Fitting a helical minibinder to a bacterial TfoX domain

The site on this bacterial TfoX N-terminal domain-containing protein poses a mixed chemical problem. Aromatic and methionine side chains form a greasy patch, while exposed backbone groups, lysines and arginines lie close by. A binder has to cover the patch without stranding those polar groups away from water. The structures and binding effects described here may be plausible, but all are computed and none is measured.

The target sequence: MDEALTPEARYAALAAQFVARGTASLSEKKGFGSTALLTDGRIFAMLTRGRLVVKLPRPRVAELVEAGWGVPFDANKGRPMKEWLTVDPAREADWTALAEEAQRFVAASRPEK

The starting binder, 63 residues long: SEAEKEEAIFDFKAFLLEGNDIMYSYIEEKGLSKKEEKKVEKKYAKIFDEAEKELEEKLKALN

Structure prediction before any mutation:
């Protein structure tokens, strides 16, 4: 079961679930697997290098990093982005819960349309 | 090489994450109306489209 999907296929299934809920959309036209999950125009999740990247509050990212769930996202500039967690590959079963948490965080930060 | 292609794709994705954060921080900081927000979003969409074209050219050169 868990080895039947590539990270790309697993992310696509995750993204489809969020879109089907009606509260998220996919960024289209960003080729090369750059499909981002959006809530009200804000990115809350993306797949990079086979790993899920999610936007979470800075203290939450630090907590998850300390617990071994991932590392802060670093755009190869030596400046980690402290509100973005790159999820450890061993935690792929937790992707949905992490993405839900990220969506709630991002949605709570955005004024109502 | 494959490693070079993967790095270029990663850099593009990082650019999207950073750009999206910057854009919405600006919109929030300035308290822009929804009409103004759409204009800013369109400007950034053009920037992201140009970056994607640059990635495409770079990947072609690496083949």
């Amino acid at each position: 079961m868990d080895e039947a999907l590539t990270p790309e296929a697993r992310y696509a299934a995750l993204a489809a679930q969020f879109v089907a809920r009606g509260t998220a959309s996919l960024s289209e036209k960003k080729g090369f697997g750059s499909t981002a999950l959006l809530t009200d125009g804000r990115i809350f999740a993306m797949l990079t290098r086979g790993r899920l990247v999610v936007k979470l509050p800075r203290p939450r990212v630090a907590e998850l990093v300390e617990a071994g769930w991932g590392v802060p996202f670093d755009a190869n500039k030596g400046r980690p982005m402290k509100e973005w967690l790159t999820v450890d590959p061993a935690r792929e079963a937790d992707w949905t819960a992490l993405a839900e948490e990220a969506q709630r965080f991002v949605a709570a930060s955005r004024p109502e349309k | 090489s494959e490693a070079e292609k993967e790095e270029a794709i990663f850099d593009f994705k990082a650019f999207l994450l950073e750009g999206n954060d910057i854009m919405y921080s600006y919109i929030e900081e300035k308290g822009l109306s929804k009409k103004e927000e759409k204009k800013v979003e369109k400007k950034y969409a053009k920037i992201f489209d140009e970056a994607e074209k640059e990635l495409e050219e770079k990947l072609k050169a690496l083949n």

The binder's first helix lies across the target's strands and loops, and its second reaches the loop around target F32. Each trial mutates the parent, the best design so far. Mutations always refer to binder residues.

Trial 1, A14Y, ranks worse than the starting design. The first-helix alanine nestles against target F73 and A75. Tyrosine keeps F73, leaves A75 and reaches target D74, R79 and M81, hydrogen bonding to the R79 backbone. However, binder E18 loses its salt bridge to target K77, so accommodating the ring may cost more than it returns.

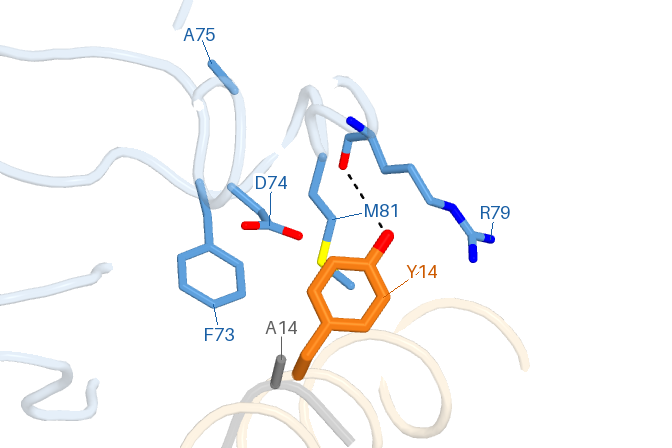
A14Y near target F73, A75, R79 and M81, with the old side chain gray, the new one orange and target residues blue. Only one of the repeated predictions is pictured each time, with dashes for its possible hydrogen bonds; only those that persist from model to model count as bonds in the text.

Trial 2 combines A14F and D21I, and predicted affinity decreases sharply. In the parent, D21 forms a salt bridge with target K55 and a hydrogen bond with target W84, neither of which isoleucine can make. The variant has no reliable bound structure, and either that loss or crowding at position 14 could be responsible.

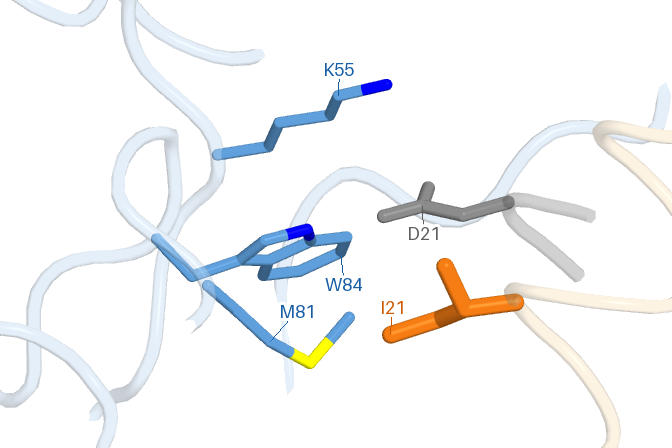
D21I beside target K55, M81 and W84.

With E6Y and A14F, trial 3 comes out far behind in the prediction. Tyrosine removes the charge that pairs E6, early in the first helix, with target R49, while a ring again replaces the small alanine. The binder's placement is uncertain, and the two effects cannot be separated.

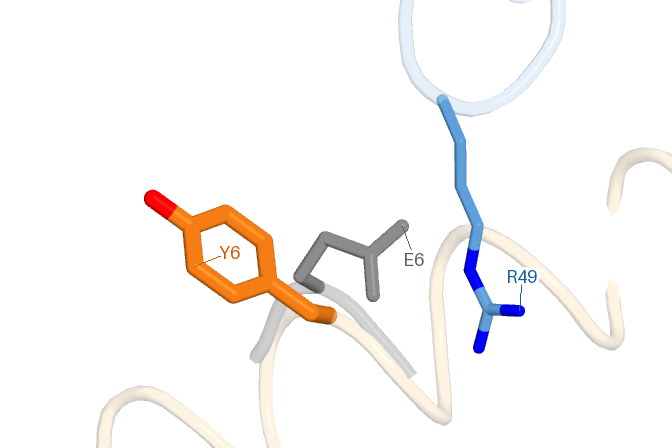
E6Y near target R49, with the variant overlaid on the parent's pose.

Trial 4, A14T with L17Q, ranks far worse. The parent's L17 sits among target M46, F73 and W84, in the greasy patch. The new contacts cannot be trusted, but both mutations put polar groups where they would probably shed water with little compensation.

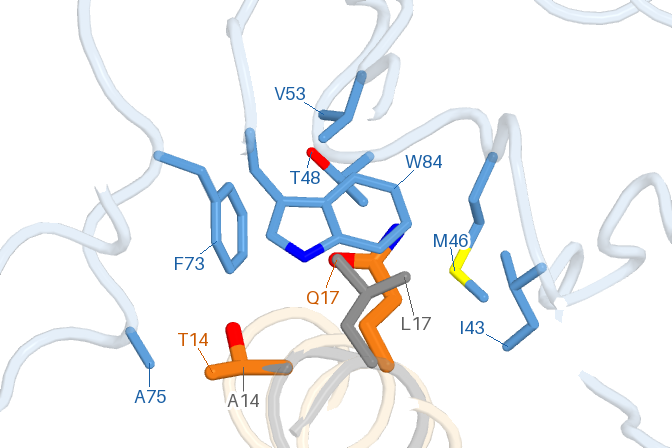
L17Q and A14T overlaid on the parent's pose, near target M46, F73, A75 and W84.

Trial 5 makes E7N and E18F, with a large decrease in predicted affinity. On the first helix, E7 only grazes target R49 and N76, whereas E18 pairs with target K77 and leans on M81. No dependable complex emerges. Removing two acids near a basic surface could matter, as could the bulk of the ring.

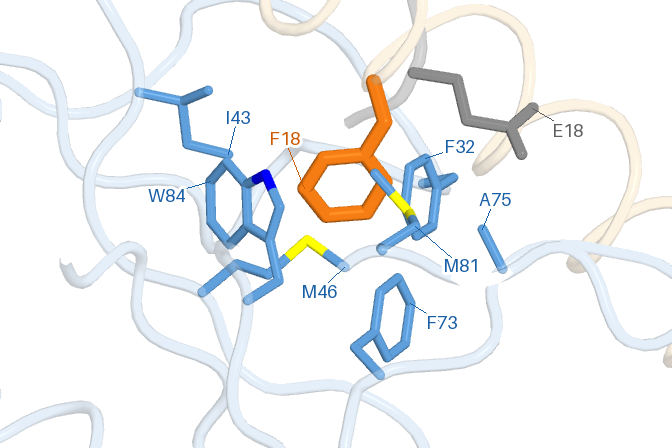
E18F with target F73, A75, M81 and W84.

A14D alone, in trial 6, ranks far worse. A carboxylate replaces the methyl group facing target F73 and A75, and the binder finds no convincing position. Together with the other substitutions here, this suggests a snug, nonpolar space that suits a very small side chain.

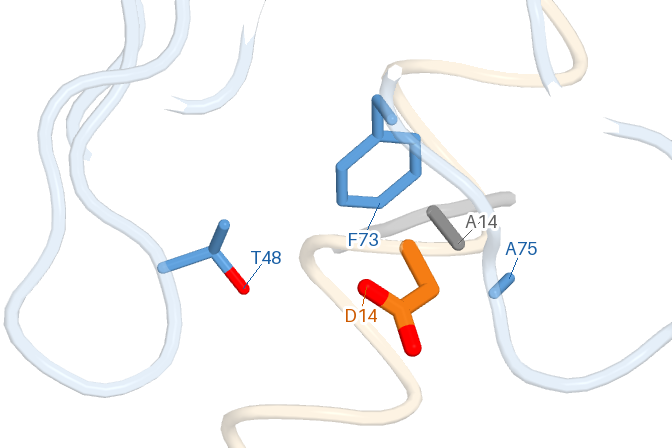
A14D beside target T48, F73 and A75.

In trial 7, K13Y falls far behind in the prediction. The first-helix lysine runs along target M46 and T48 and donates hydrogen bonds to the backbone of target G33 and L47. The variant's binding geometry is unresolved, but a rigid ring may not fit where a flexible chain does.

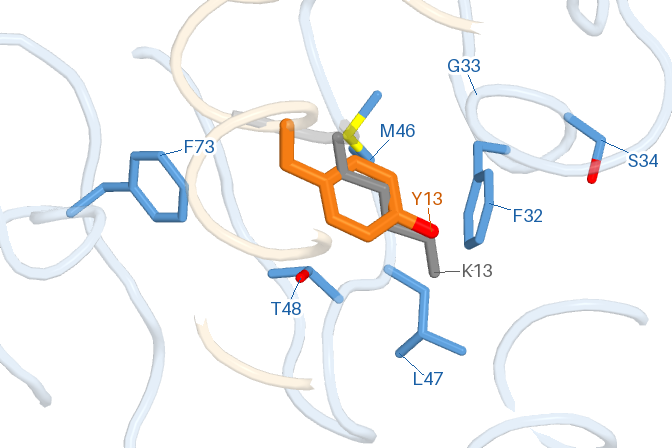
K13Y among target G33, M46, L47 and T48.

Trial 8 pairs E18I with A45S, and predicted affinity increases. Isoleucine gives up the salt bridge to target K77, keeps contact with M81 and adds A75, plausibly extending the hydrophobic interface. On the second helix, serine brushes target K29 where alanine had no steady partner. The gain comes even though binder E6 loses target R49 and binder L17 loses target M46. Neither mutation is tested alone, and both pass into the new parent.

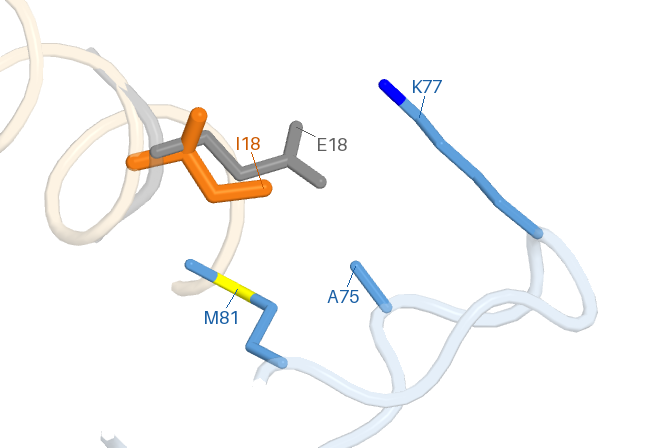
E18I beside target A75, K77 and M81.

Trial 9, N20Y with L59M, ranks far worse than this parent. Binder N20 hydrogen bonds to the backbone of target G41 and I43, and L59, late in the second helix, rests against target F32. Tyrosine is unlikely to reproduce the short amide's geometry, although with no reliable structure the methionine cannot be cleared.

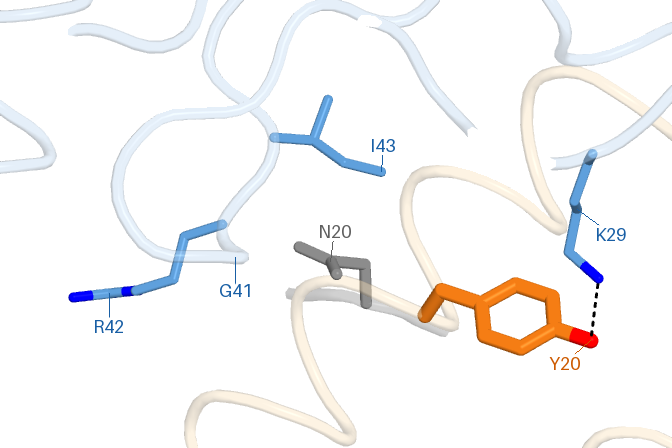
N20Y near target G41, R42 and I43.

For F10L, trial 10, predicted affinity decreases steeply. The first-helix phenylalanine spans target T48, R49, F73 and A75, while leucine holds only R49 and A75. A new salt bridge from binder D11 to target K77 does not compensate. The broad aromatic face seems necessary to cover this surface.

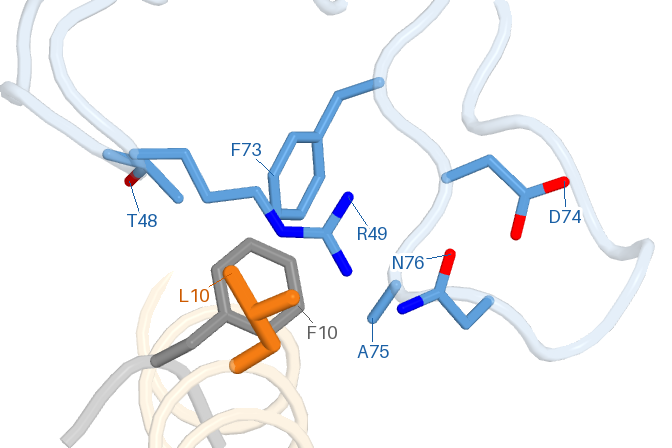
F10L among target T48, R49, F73 and A75.

Trial 11 brings F10Q and A14Y together and also comes out far behind in the prediction. Glutamine hydrogen bonds to target T48 but loses F73, while tyrosine adds target M81 to the alanine's contacts. Both positions have already proved sensitive, so both may contribute.

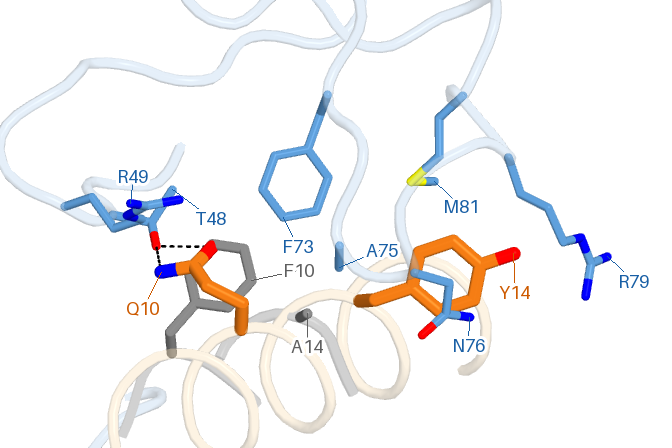
F10Q and A14Y with target T48, R49, F73, A75 and M81.

Trial 12, L17I with E28D, ranks better. Isoleucine keeps target F73 and W84 and trades M81 for M46, which binder L16 now touches too. At the end of the first helix, aspartate preserves the parent's salt bridge to target R42 and adds contact with P111. Each mutation changes shape while conserving chemistry, perhaps refining the fit. Their separate shares are unknown, and both are carried forward.

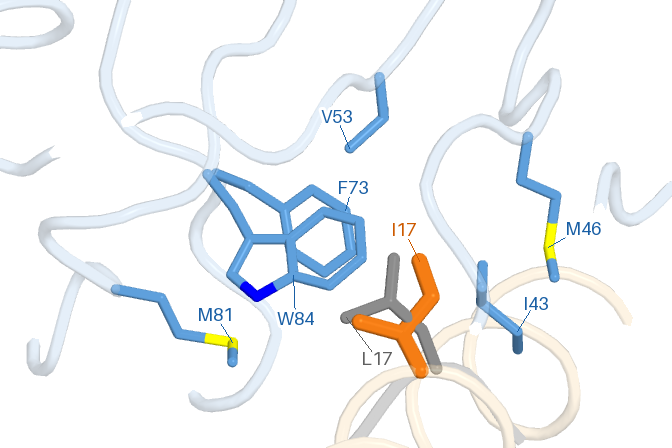
L17I among target M46, F73, M81 and W84.

E52R, in trial 13, brings a large decrease in predicted affinity. The second-helix glutamate only skims target K29, K30 and F32 in this parent. Arginine would put a positive charge near those lysines, making repulsion a reasonable guess, though the variant cannot be placed with confidence.

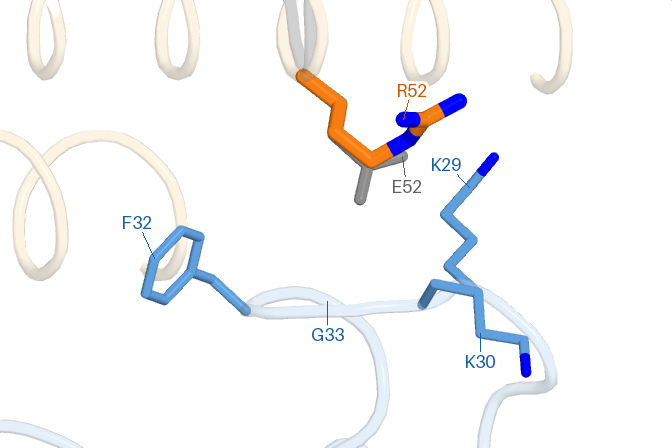
E52R overlaid on the parent's pose, near target K29, K30 and F32.

Trial 14, K13L, ranks about level with the parent, which stays in place. Leucine loses the hydrogen bond to the target L47 backbone but still lies against M46 and T48, and binder D21 regains its hydrogen bond to target W84. Set beside K13Y, this suggests that a well-fitting aliphatic chain matters more here than charge.

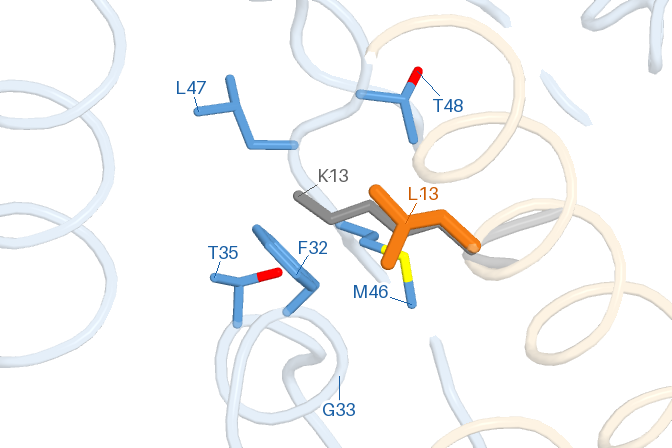
K13L beside target M46, L47 and T48.

Trial 15 introduces D28L and E52D and comes out behind in the prediction. Leucine exchanges the target R42 salt bridge and P111 contact for a contact with target R110. The shorter acid at 52 meets target G31 and hydrogen bonds to the F32 backbone. The lost charge pair may outweigh that gain, but the mutations are not separated.

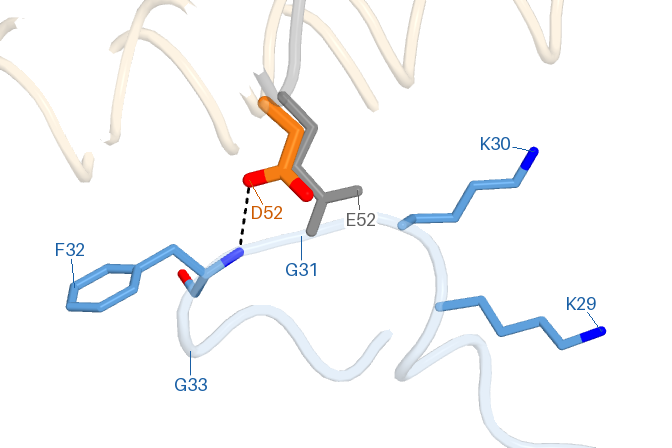
E52D near target K29, G31 and F32.

Y24L and L59V, in trial 16, rank far worse. The first-helix tyrosine covers target G41 and R42, whereas leucine touches R42 and K55, and binder N20 loses its hydrogen bond to target G41. Valine at 59 hardly reaches target F32. Smaller side chains may thus loosen separate parts of the interface.

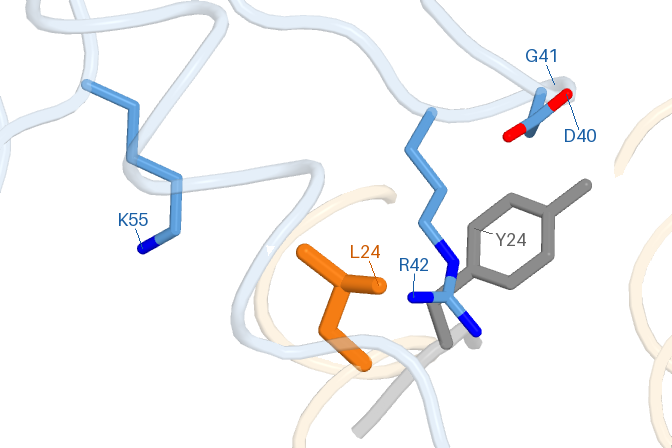
Y24L with target D40, G41, R42 and K55.

Trial 17, E37D, comes out ahead in the prediction and is kept. This second-helix acid switches its salt bridge from target R110 to K113, and the backbone of binder L32, in the connecting loop, gains a hydrogen bond to the same lysine. The shorter side chain may help hold the target's C-terminal end against the binder.

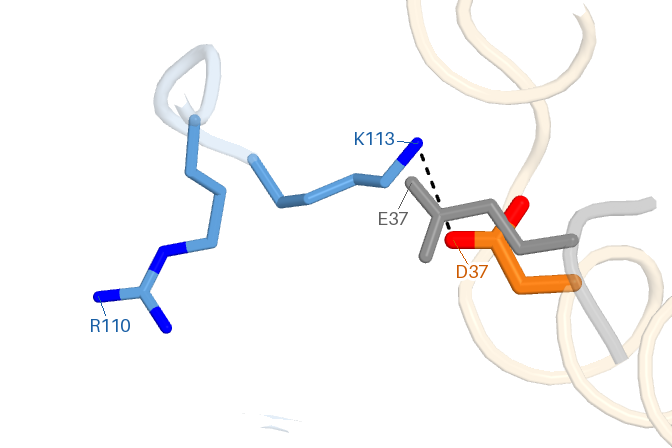
E37D beside target R110 and K113.

The best design overall carries L17I, E18I, E28D, E37D and A45S. It ranks far better than the start, and its interface is predicted with confidence.

Its sequence: SEAEKEEAIFDFKAFLIIGNDIMYSYIDEKGLSKKEDKKVEKKYSKIFDEAEKELEEKLKALN

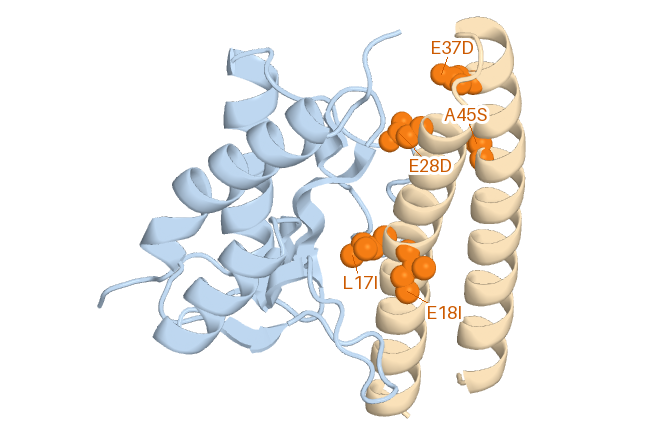
The final complex, with the target pale blue, the binder pale orange and side chains that differ from the start as orange spheres.

The predictions favor a closely fitted hydrophobic face on the binder's first helix: phenylalanine at 10, alanine at 14 and aliphatic side chains at 17 and 18, together covering target M46, F73, A75, M81 and W84. Position 13 accepts lysine or leucine. Alongside, the favored design keeps N20 for backbone hydrogen bonds, Y24 over target G41 and R42, and L59 against target F32, although these are only tested in paired mutations.

Around that core, the predictions favor acids facing the target's basic residues, with aspartates at binder 21, 28 and 37 meeting target K55, R42 and K113. They argue against bulk or charge at 14, losing the ring at 10, tyrosine at 13 and arginine at 52. Extra polar contacts appear to be a poor trade for disturbing the central fit.